Substitutions in a nanobody against a sugar ABC transporter ATP-binding protein

The starting design is a nanobody, numbered sequentially rather than by an antibody scheme: EVQLQASGGGFVQPGGSLRLSCAASGSTSIFFLTGWFRQAPGKEREFVSAITAGSRIISYYADSVKGRFTISRDNSKNTVYLQMNSLRAEDTATYYCAPAHFVNGEFLFDYWGQGTQVTVSS

Its target is a sugar ABC transporter ATP-binding protein, or possibly one domain of it: MSKSLKDLIASDIDLVFMQLEDFGEVHKIEGKSITIIIDNDTLVTMKNGNILGVAESDTLIFARTEDLEGEKAPGSALNVDGRECTVDSWAENLGITQIALHHTRMV

Predicted starting complex, target first:
């Protein structure tokens, strides 16, 4: 039997930290400049996999958990680059936080 | 949004070599991992190899290809290669490449494009 892919790479979260270092861009989150990746291709995968809560999301971001001020529940406000967004999903795994959100309607 | 295209398949005799290419079209860098998979008729798709994106290169291989296949990338061309040496009849399959996505603590490979056929026969 071949090893499963999970067995080969399951414990190497360093891959996500490496991606933040190489491809991350600075954005203002709640007025603070932090490095994030905007990864809307992964958002499409999440929607196709029927992940709850992200059907209306328009943006997915990755950030180091230590750069954020703590988890926010779905429905909470989050300011991104001066624009008000609503959190749809907040997942923390081994020092990485993944947030799905949508821009809040102004009218 | 990443769109990956596998190419470079062909007809080759046992013991021969082929190099497959996986190129992104109309998009930026491949995030996290790019993986190669294969599927022979009547069998399930199986993992072949994967390589990290970014500055630190880490390569992964299924036991069945280790020592015969080499994965590499050329960031200037935004292309991942699979060099297949010492090919055997059991390597006959359609080969696919796909990017990995990080979802809720797991790497998932999705967006399976068209594959490229590799046929190893005398």
């Amino acid at each position: 039997m071949s090893k499963s892919l999970k067995d080969l790479i399951a414990s190497d979260i360093d891959l996500v930290f490496m991606q933040l270092e190489d491809f991350g861009e600075v954005h203002k989150i709640e007025g603070k400049s932090i490095t994030i990746i905007i990864d809307n291709d992964t958002l499409v995968t999440m929607k196709n996999g029927n992940i709850l809560g992200v059907a209306e999301s328009d943006t997915l971001i990755f950030a180091r958990t230590e750069d954020l001020e703590g988890e926010k529940a779905p429905g909470s406000a989050l300011n991104v680059d001066g624009r008000e967004c609503t959190v749809d999903s907040w997942a923390e795994n081994l020092g990485i936080t993944q947030i799905a959100l949508h821009h809040t309607r102004m009218v | 949004e990443v769109q990956l295209q596998a190419s470079g398949g062909g007809f080759v005799q046992p013991g021969g070599s082929l190099r497959l290419s996986c190129a992104a079209s109309g998009s930026t860098s491949i995030f996290f991992l790019t993986g190669w998979f294969r599927q022979a008729p009547g069998k399930e798709r199986e993992f072949v190899s994967a390589i990290t994106a970014g500055s630190r290169i880490i390569s992964y291989y299924a036991d069945s290809v280790k020592g015969r296949f080499t994965i590499s990338r050329d960031n200037s061309k935004n292309t991942v290669y699979l060099q297949m040496n010492s090919l055997r009849a059991e390597d006959t399959a359609t080969y696919y490449c796909a990017p990995a996505h990080f979802v809720n603590g797991e790497f998932l490979f999705d967006y399976w494009g068209q594959g490229t056929q590799v046929t190893v026969s005398s």

The binder's framework and CDR1 cover nonpolar target residues, including L5, L8, I9, L15 and V16. CDR2 hydrogen-bonds to target D22, while CDR3 shares the nonpolar surface and reaches target T42, M46 and Q98. All structures here are computed, and outcomes come from scoring their interfaces rather than from experiments. Each trial alters the parent, the best design so far. Residues are the binder's unless marked as the target's.

Trial 1. S29 has no steady contact, and R56 rests on target M18. What do S29W and R56F do?

Result: The variant scores below the parent. No reliable pose emerges, so contacts cannot explain the drop.

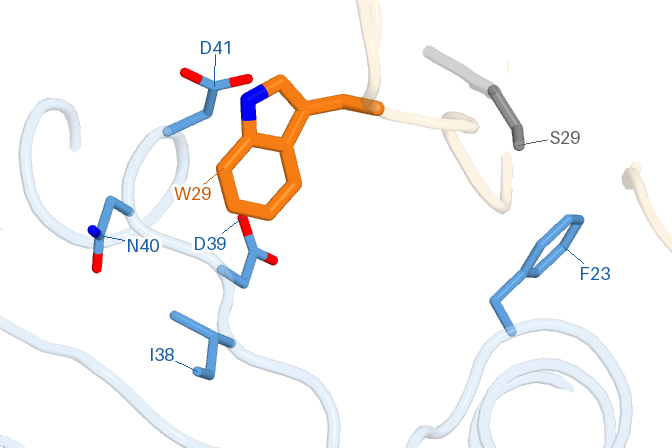
S29W overlaid on the parent's pose near target F23 and D41, with the old side chain gray, the new one orange and target residues blue. Each close-up shows one of several predicted models, with close polar atoms joined by dashes; a bond that most other predictions lack is treated as absent in the text.

Trial 2. L33 and F107 both touch target I9 and L15, and F107 also meets target V16. How does L33I with F107K fare?

Result: It scores below the parent, with an uncertain pose. A charge on this nonpolar patch is a plausible cause.

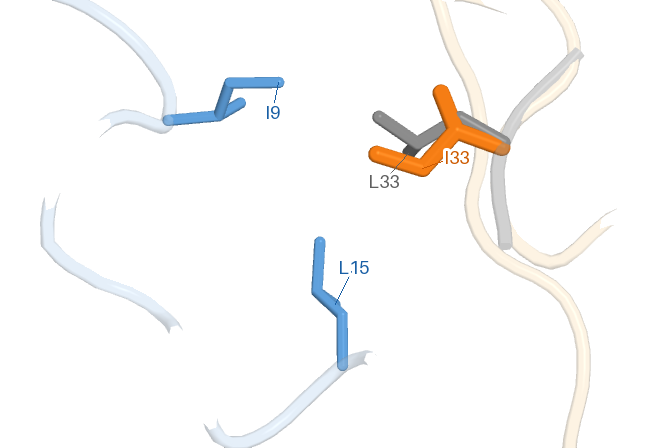
L33I overlaid on the parent's pose, with target I9 and L15.

Trial 3. G54 grazes target Q19, D22 and F23, and I58 grazes target L15. What follows from G54M and I58W?

Result: The pair scores below the parent and cannot be placed reliably. Added bulk may crowd CDR2.

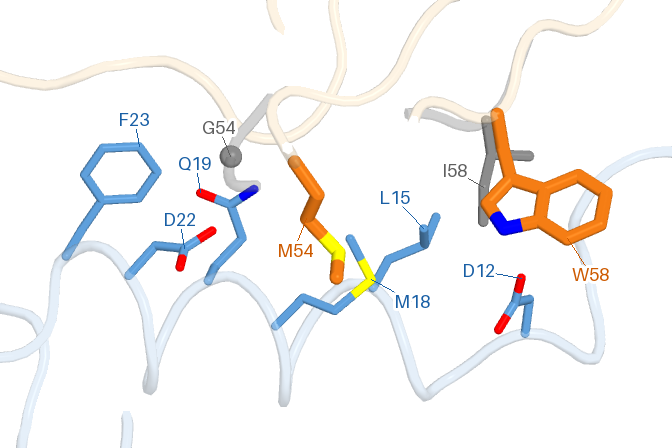
G54M and I58W overlaid on the parent's pose, with target L15 and D22.

Trial 4. L33 lies against target I9 and L15, while S55 hydrogen-bonds to target D22. What about L33R with S55A?

Result: This scores below the parent, leaving the pose unsettled. Arginine may suit its nonpolar neighbours poorly, and alanine lacks serine's hydroxyl.

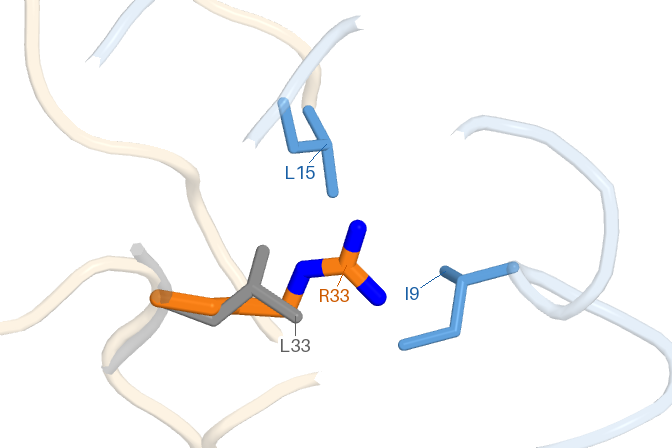
L33R overlaid on the parent's pose, with target I9 and L15.

Trial 5. F32 contacts target V16, Q19 and F62, and R56 contacts target M18. How do F32Q and R56M compare?

Result: They score about level with the parent, which stays. Q32 meets target F23 and makes a backbone hydrogen bond with target Q19, while M56 keeps target M18. Neither original side chain seems essential.

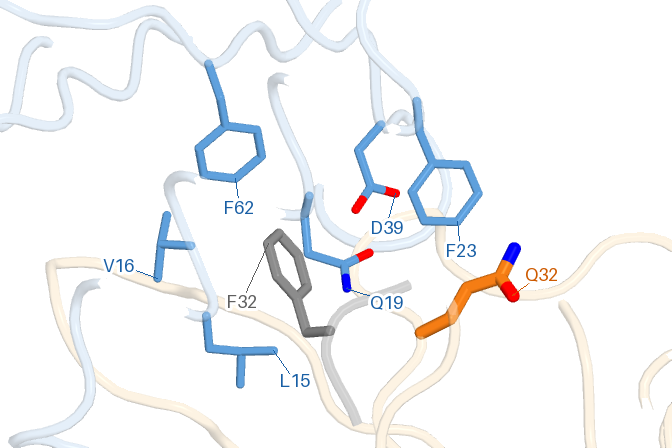
F32Q with target V16, Q19 and F23.

Trial 6. F32 sits against target V16, Q19 and F62, while Y111 has no steady partner. What do F32R and Y111L do?

Result: The variant scores above the parent and replaces it. R32 lies along target Q19 and F23, L111 brushes target T45, and H101 gains a hydrogen bond to that threonine. Arginine may suit a site near acidic target D39, though either substitution could be responsible.

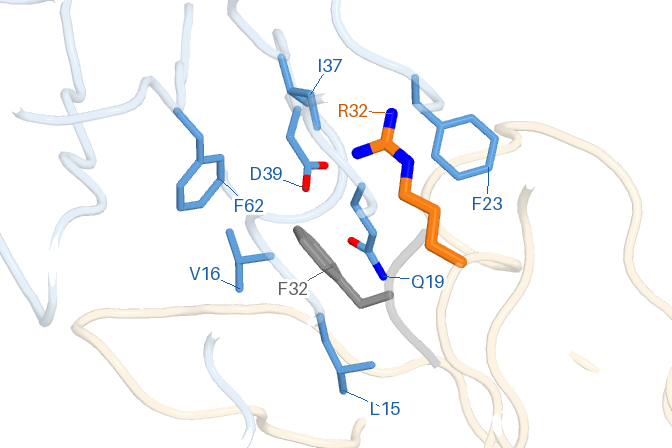
F32R with target Q19, F23 and D39.

Trial 7. S27 skims target D41, and F102 nestles against target I13, V16 and F62. What happens with S27R and F102M?

Result: The design scores far below the parent and has no dependable pose. The nonpolar site around position 102 may prefer a rigid ring to flexible methionine.

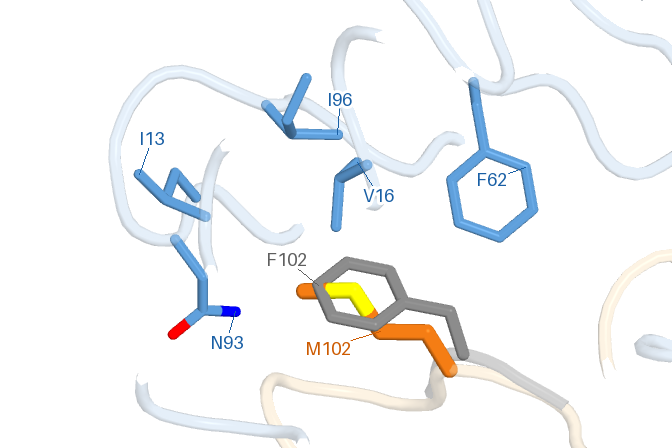
F102M with target I13, V16 and F62.

Trial 8. G54 lightly touches target D22 and F23, as G105 does target N93. How does G54L with G105P fare?

Result: It scores below the parent, its placement unclear. Either loop may need glycine's small size or backbone freedom.

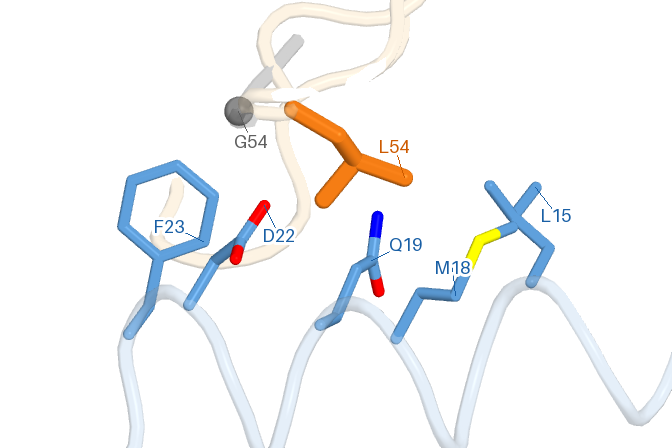
G54L with target Q19, D22 and F23.

Trial 9. S55 hydrogen-bonds to target D22, and D110 to target T45. What comes of S55I and D110N?

Result: The variant scores about the same and is not kept. Both side-chain hydrogen bonds go, but I55 retains a backbone bond with target D22. R56 gains a salt bridge to that aspartate, perhaps compensating.

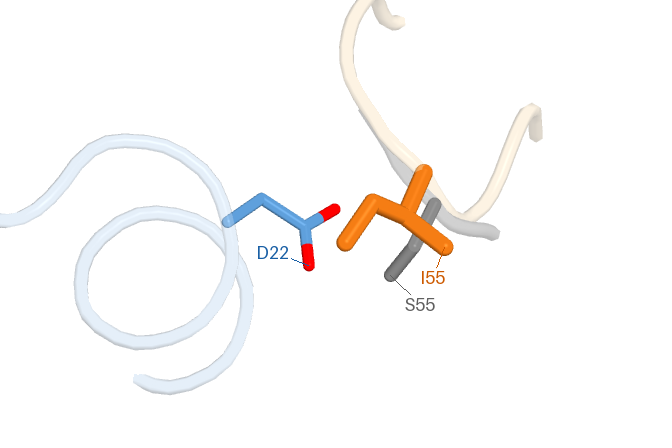
S55I with target D22.

Trial 10. G54 grazes target D22 and F23, while F107 covers target I9, L15 and V16. What about G54F with F107V?

Result: Together they score far below the parent, without a reliable pose. Phenylalanine may crowd CDR2, or valine may be too short for the patch.

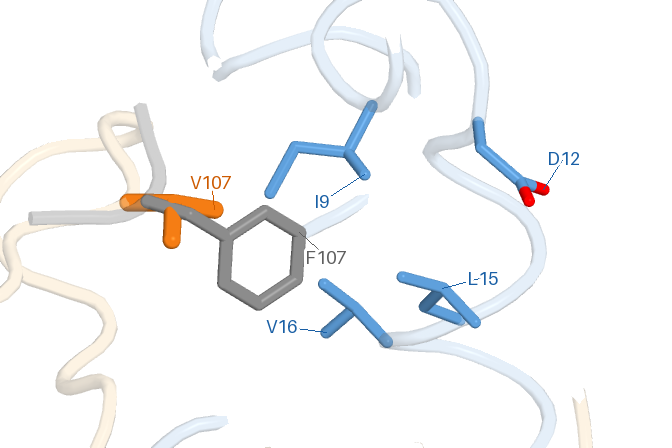
F107V overlaid on the parent's pose, with target I9, L15 and V16.

Trial 11. F102 contacts target I13, V16 and F62, and D110 hydrogen-bonds to target T45. What do F102Y and D110P do?

Result: Scoring far above the parent, this variant takes its place. The pose shifts: Y102 lies against target I13 and F17, and P110 only brushes target T45. E1, I30 and F31 gain contacts with target V44, F23 and D41 respectively, while some others, including R56 with target M18, disappear. Tyrosine preserves the ring and proline may stiffen CDR3, but their contributions cannot be separated.

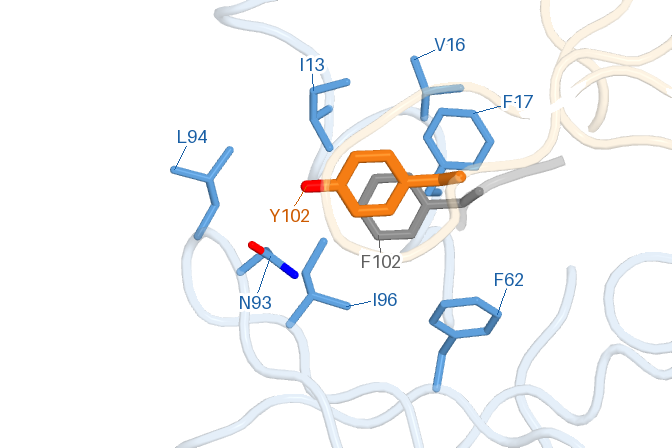
F102Y with target I13, F17 and F62.

Trial 12. N104 hydrogen-bonds to target Q98 through both backbone and side chain, and G105 skims target K6 and N93. How do N104P and G105D compare?

Result: They score far below the parent. P104 touches target A91 and Q98 without those bonds. D105 makes a backbone hydrogen bond with target K6, but E106 loses its salt bridge there. Proline cannot donate hydrogen bonds, and the losses probably outweigh new bonds from Y102 to target N93 and Q98.

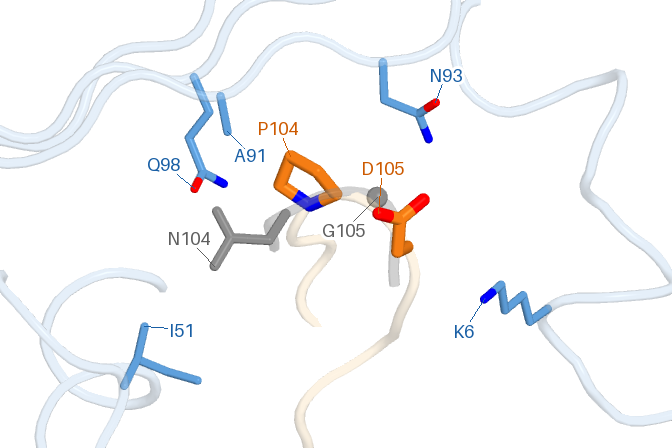
N104P and G105D with target K6, A91 and Q98.

Trial 13. R32 now contacts target F17 and F23, hydrogen-bonds to the former's backbone and forms a salt bridge with target D39. A50 grazes target L5. What follows from R32L and A50E?

Result: The variant scores far below the parent, and its pose is uncertain. Leucine cannot make arginine's polar bonds, and glutamate may bring charge to a nonpolar surface.

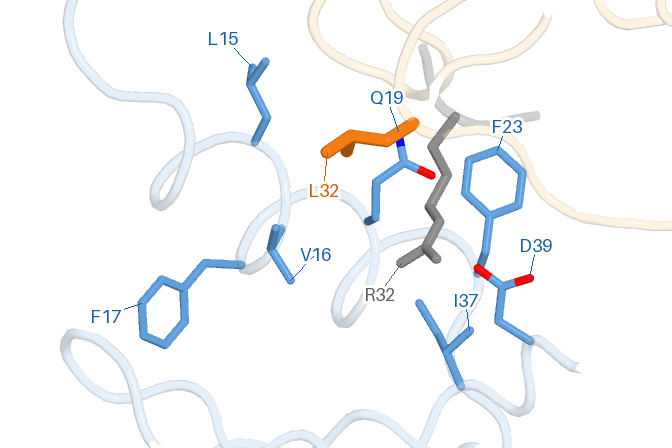
R32L with target F17, F23 and D39.

Trial 14. A100 brushes target L5 and F17, while N104 hydrogen-bonds to target Q98. What happens with A100F and N104T?

Result: This pair scores far below the parent and yields no trustworthy pose. The ring may not fit, or threonine may fall short of target Q98.

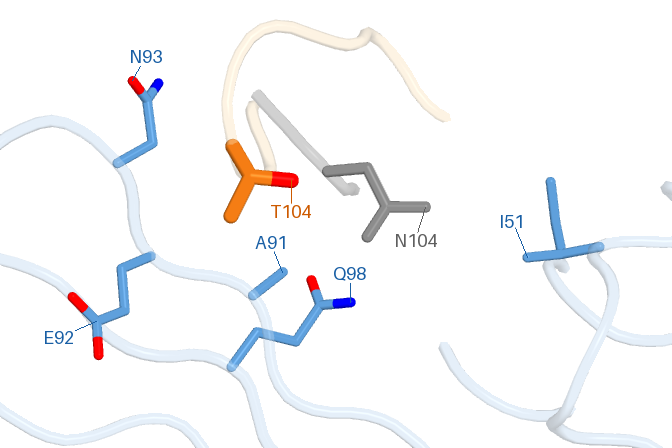
N104T with target A91, N93 and Q98.

Trial 15. F107 now lies against target L5, K6, I9 and F17, and L111 has no steady contact. How does F107L with L111K fare?

Result: It scores above the parent and is carried forward. L107 keeps the same partners, and K111 has no steady one. L33 and A50 settle onto target L5, and E1 gains a hydrogen bond to target T45. The smaller leucine may let its neighbours approach, while lysine may suit an exposed position.

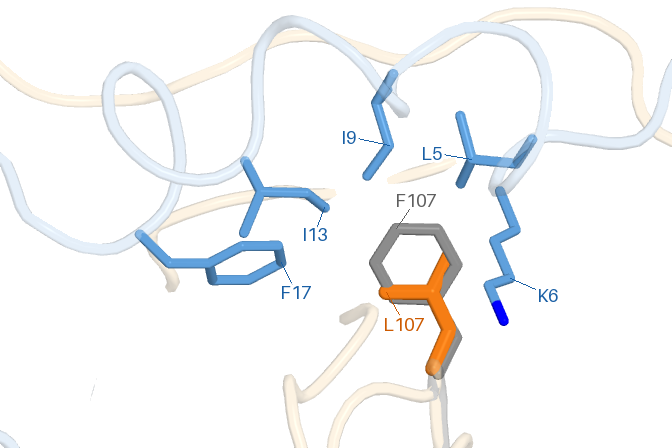
F107L with target L5, K6, I9 and F17.

Trial 16. G54 skims target Q19, D22 and F23, and F109 skims target L5 and T45. What do G54S and F109I do?

Result: The design scores far below the parent and cannot be placed with confidence. Such light contacts do not explain this, though either residue might support its loop's shape.

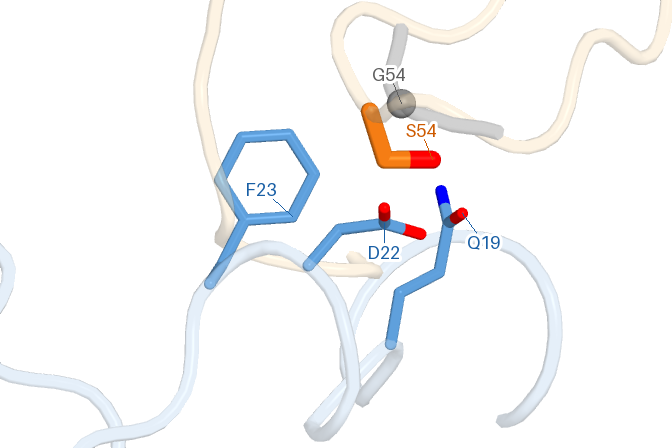
G54S overlaid on the parent's pose, with target Q19, D22 and F23.

Trial 17. H101 rests on target D41 and hydrogen-bonds to target T42 and T45, while P110 brushes the latter. What about H101I with P110I?

Result: They score far below the parent. I101 touches both threonines and I110 touches target T45, but histidine's hydrogen bonds are gone, as are those from E1 to target T45 and N48. Nonpolar contact seems a poor replacement.

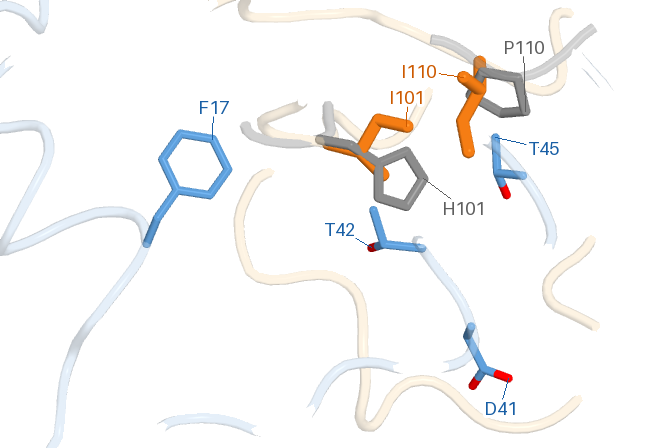
H101I and P110I with target D41, T42 and T45.

Trial 18. H101 bonds to target T42 and T45, and V103 contacts target M46. How does H101I fare with V103I?

Result: The variant scores far below the parent. I101 keeps only target T45, I103 meets target T42 and M46, and E1 loses target V44 and N48. Two drops sharing H101I suggest that histidine matters, although neither isolates it.

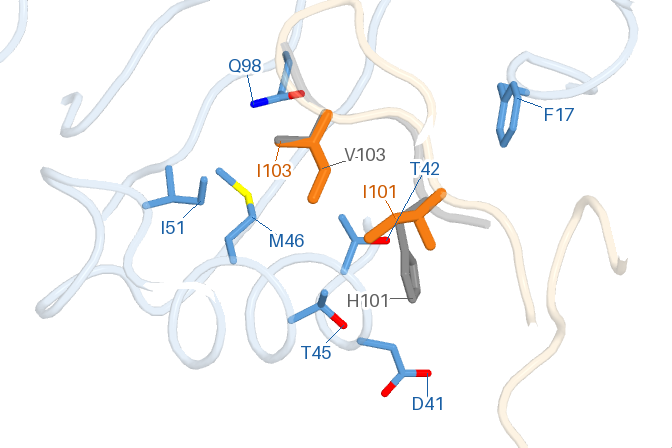
H101I and V103I with target T42, T45 and M46.

The best design comes from trial 15. It carries F32R, F102Y, F107L, D110P and Y111K, scores far above the start and has a confidently predicted interface: EVQLQASGGGFVQPGGSLRLSCAASGSTSIFRLTGWFRQAPGKEREFVSAITAGSRIISYYADSVKGRFTISRDNSKNTVYLQMNSLRAEDTATYYCAPAHYVNGELLFPKWGQGTQVTVSS

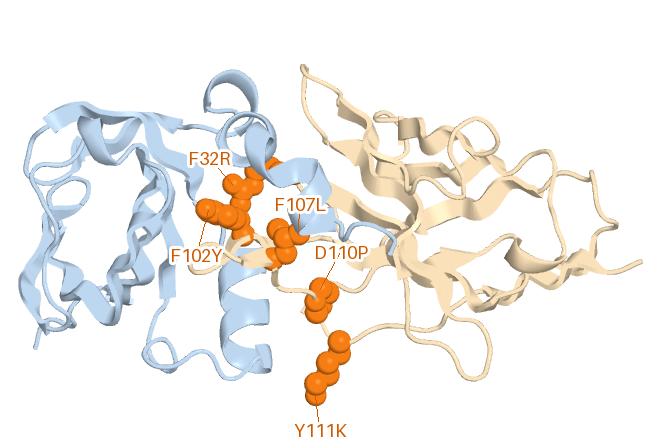
The final complex, with the target pale blue, the binder pale orange and side chains that differ from the start as orange spheres.

Because substitutions come in pairs, preferences at single positions are inferences. The predictions favor nonpolar side chains at 33, 50 and 107, alongside F47 and Y60, over the patch formed by target L5, L8, I9 and F17. They also favor an aromatic ring at 102 against target I13, F17 and I96, with tyrosine there and proline at 110 the best combination tried.

Around that core, they favor matched polar partners: R32 for target D39, H101 for target T42 and T45, N104 for target Q98, and E106 for target K6. Positions 55, 56 and 111 appear more tolerant. The predictions argue against putting charge on the nonpolar patch, trading the polar bonds at 32, 101 or 104 for nonpolar contact, and replacing G54, since every variant without that glycine scores below its parent.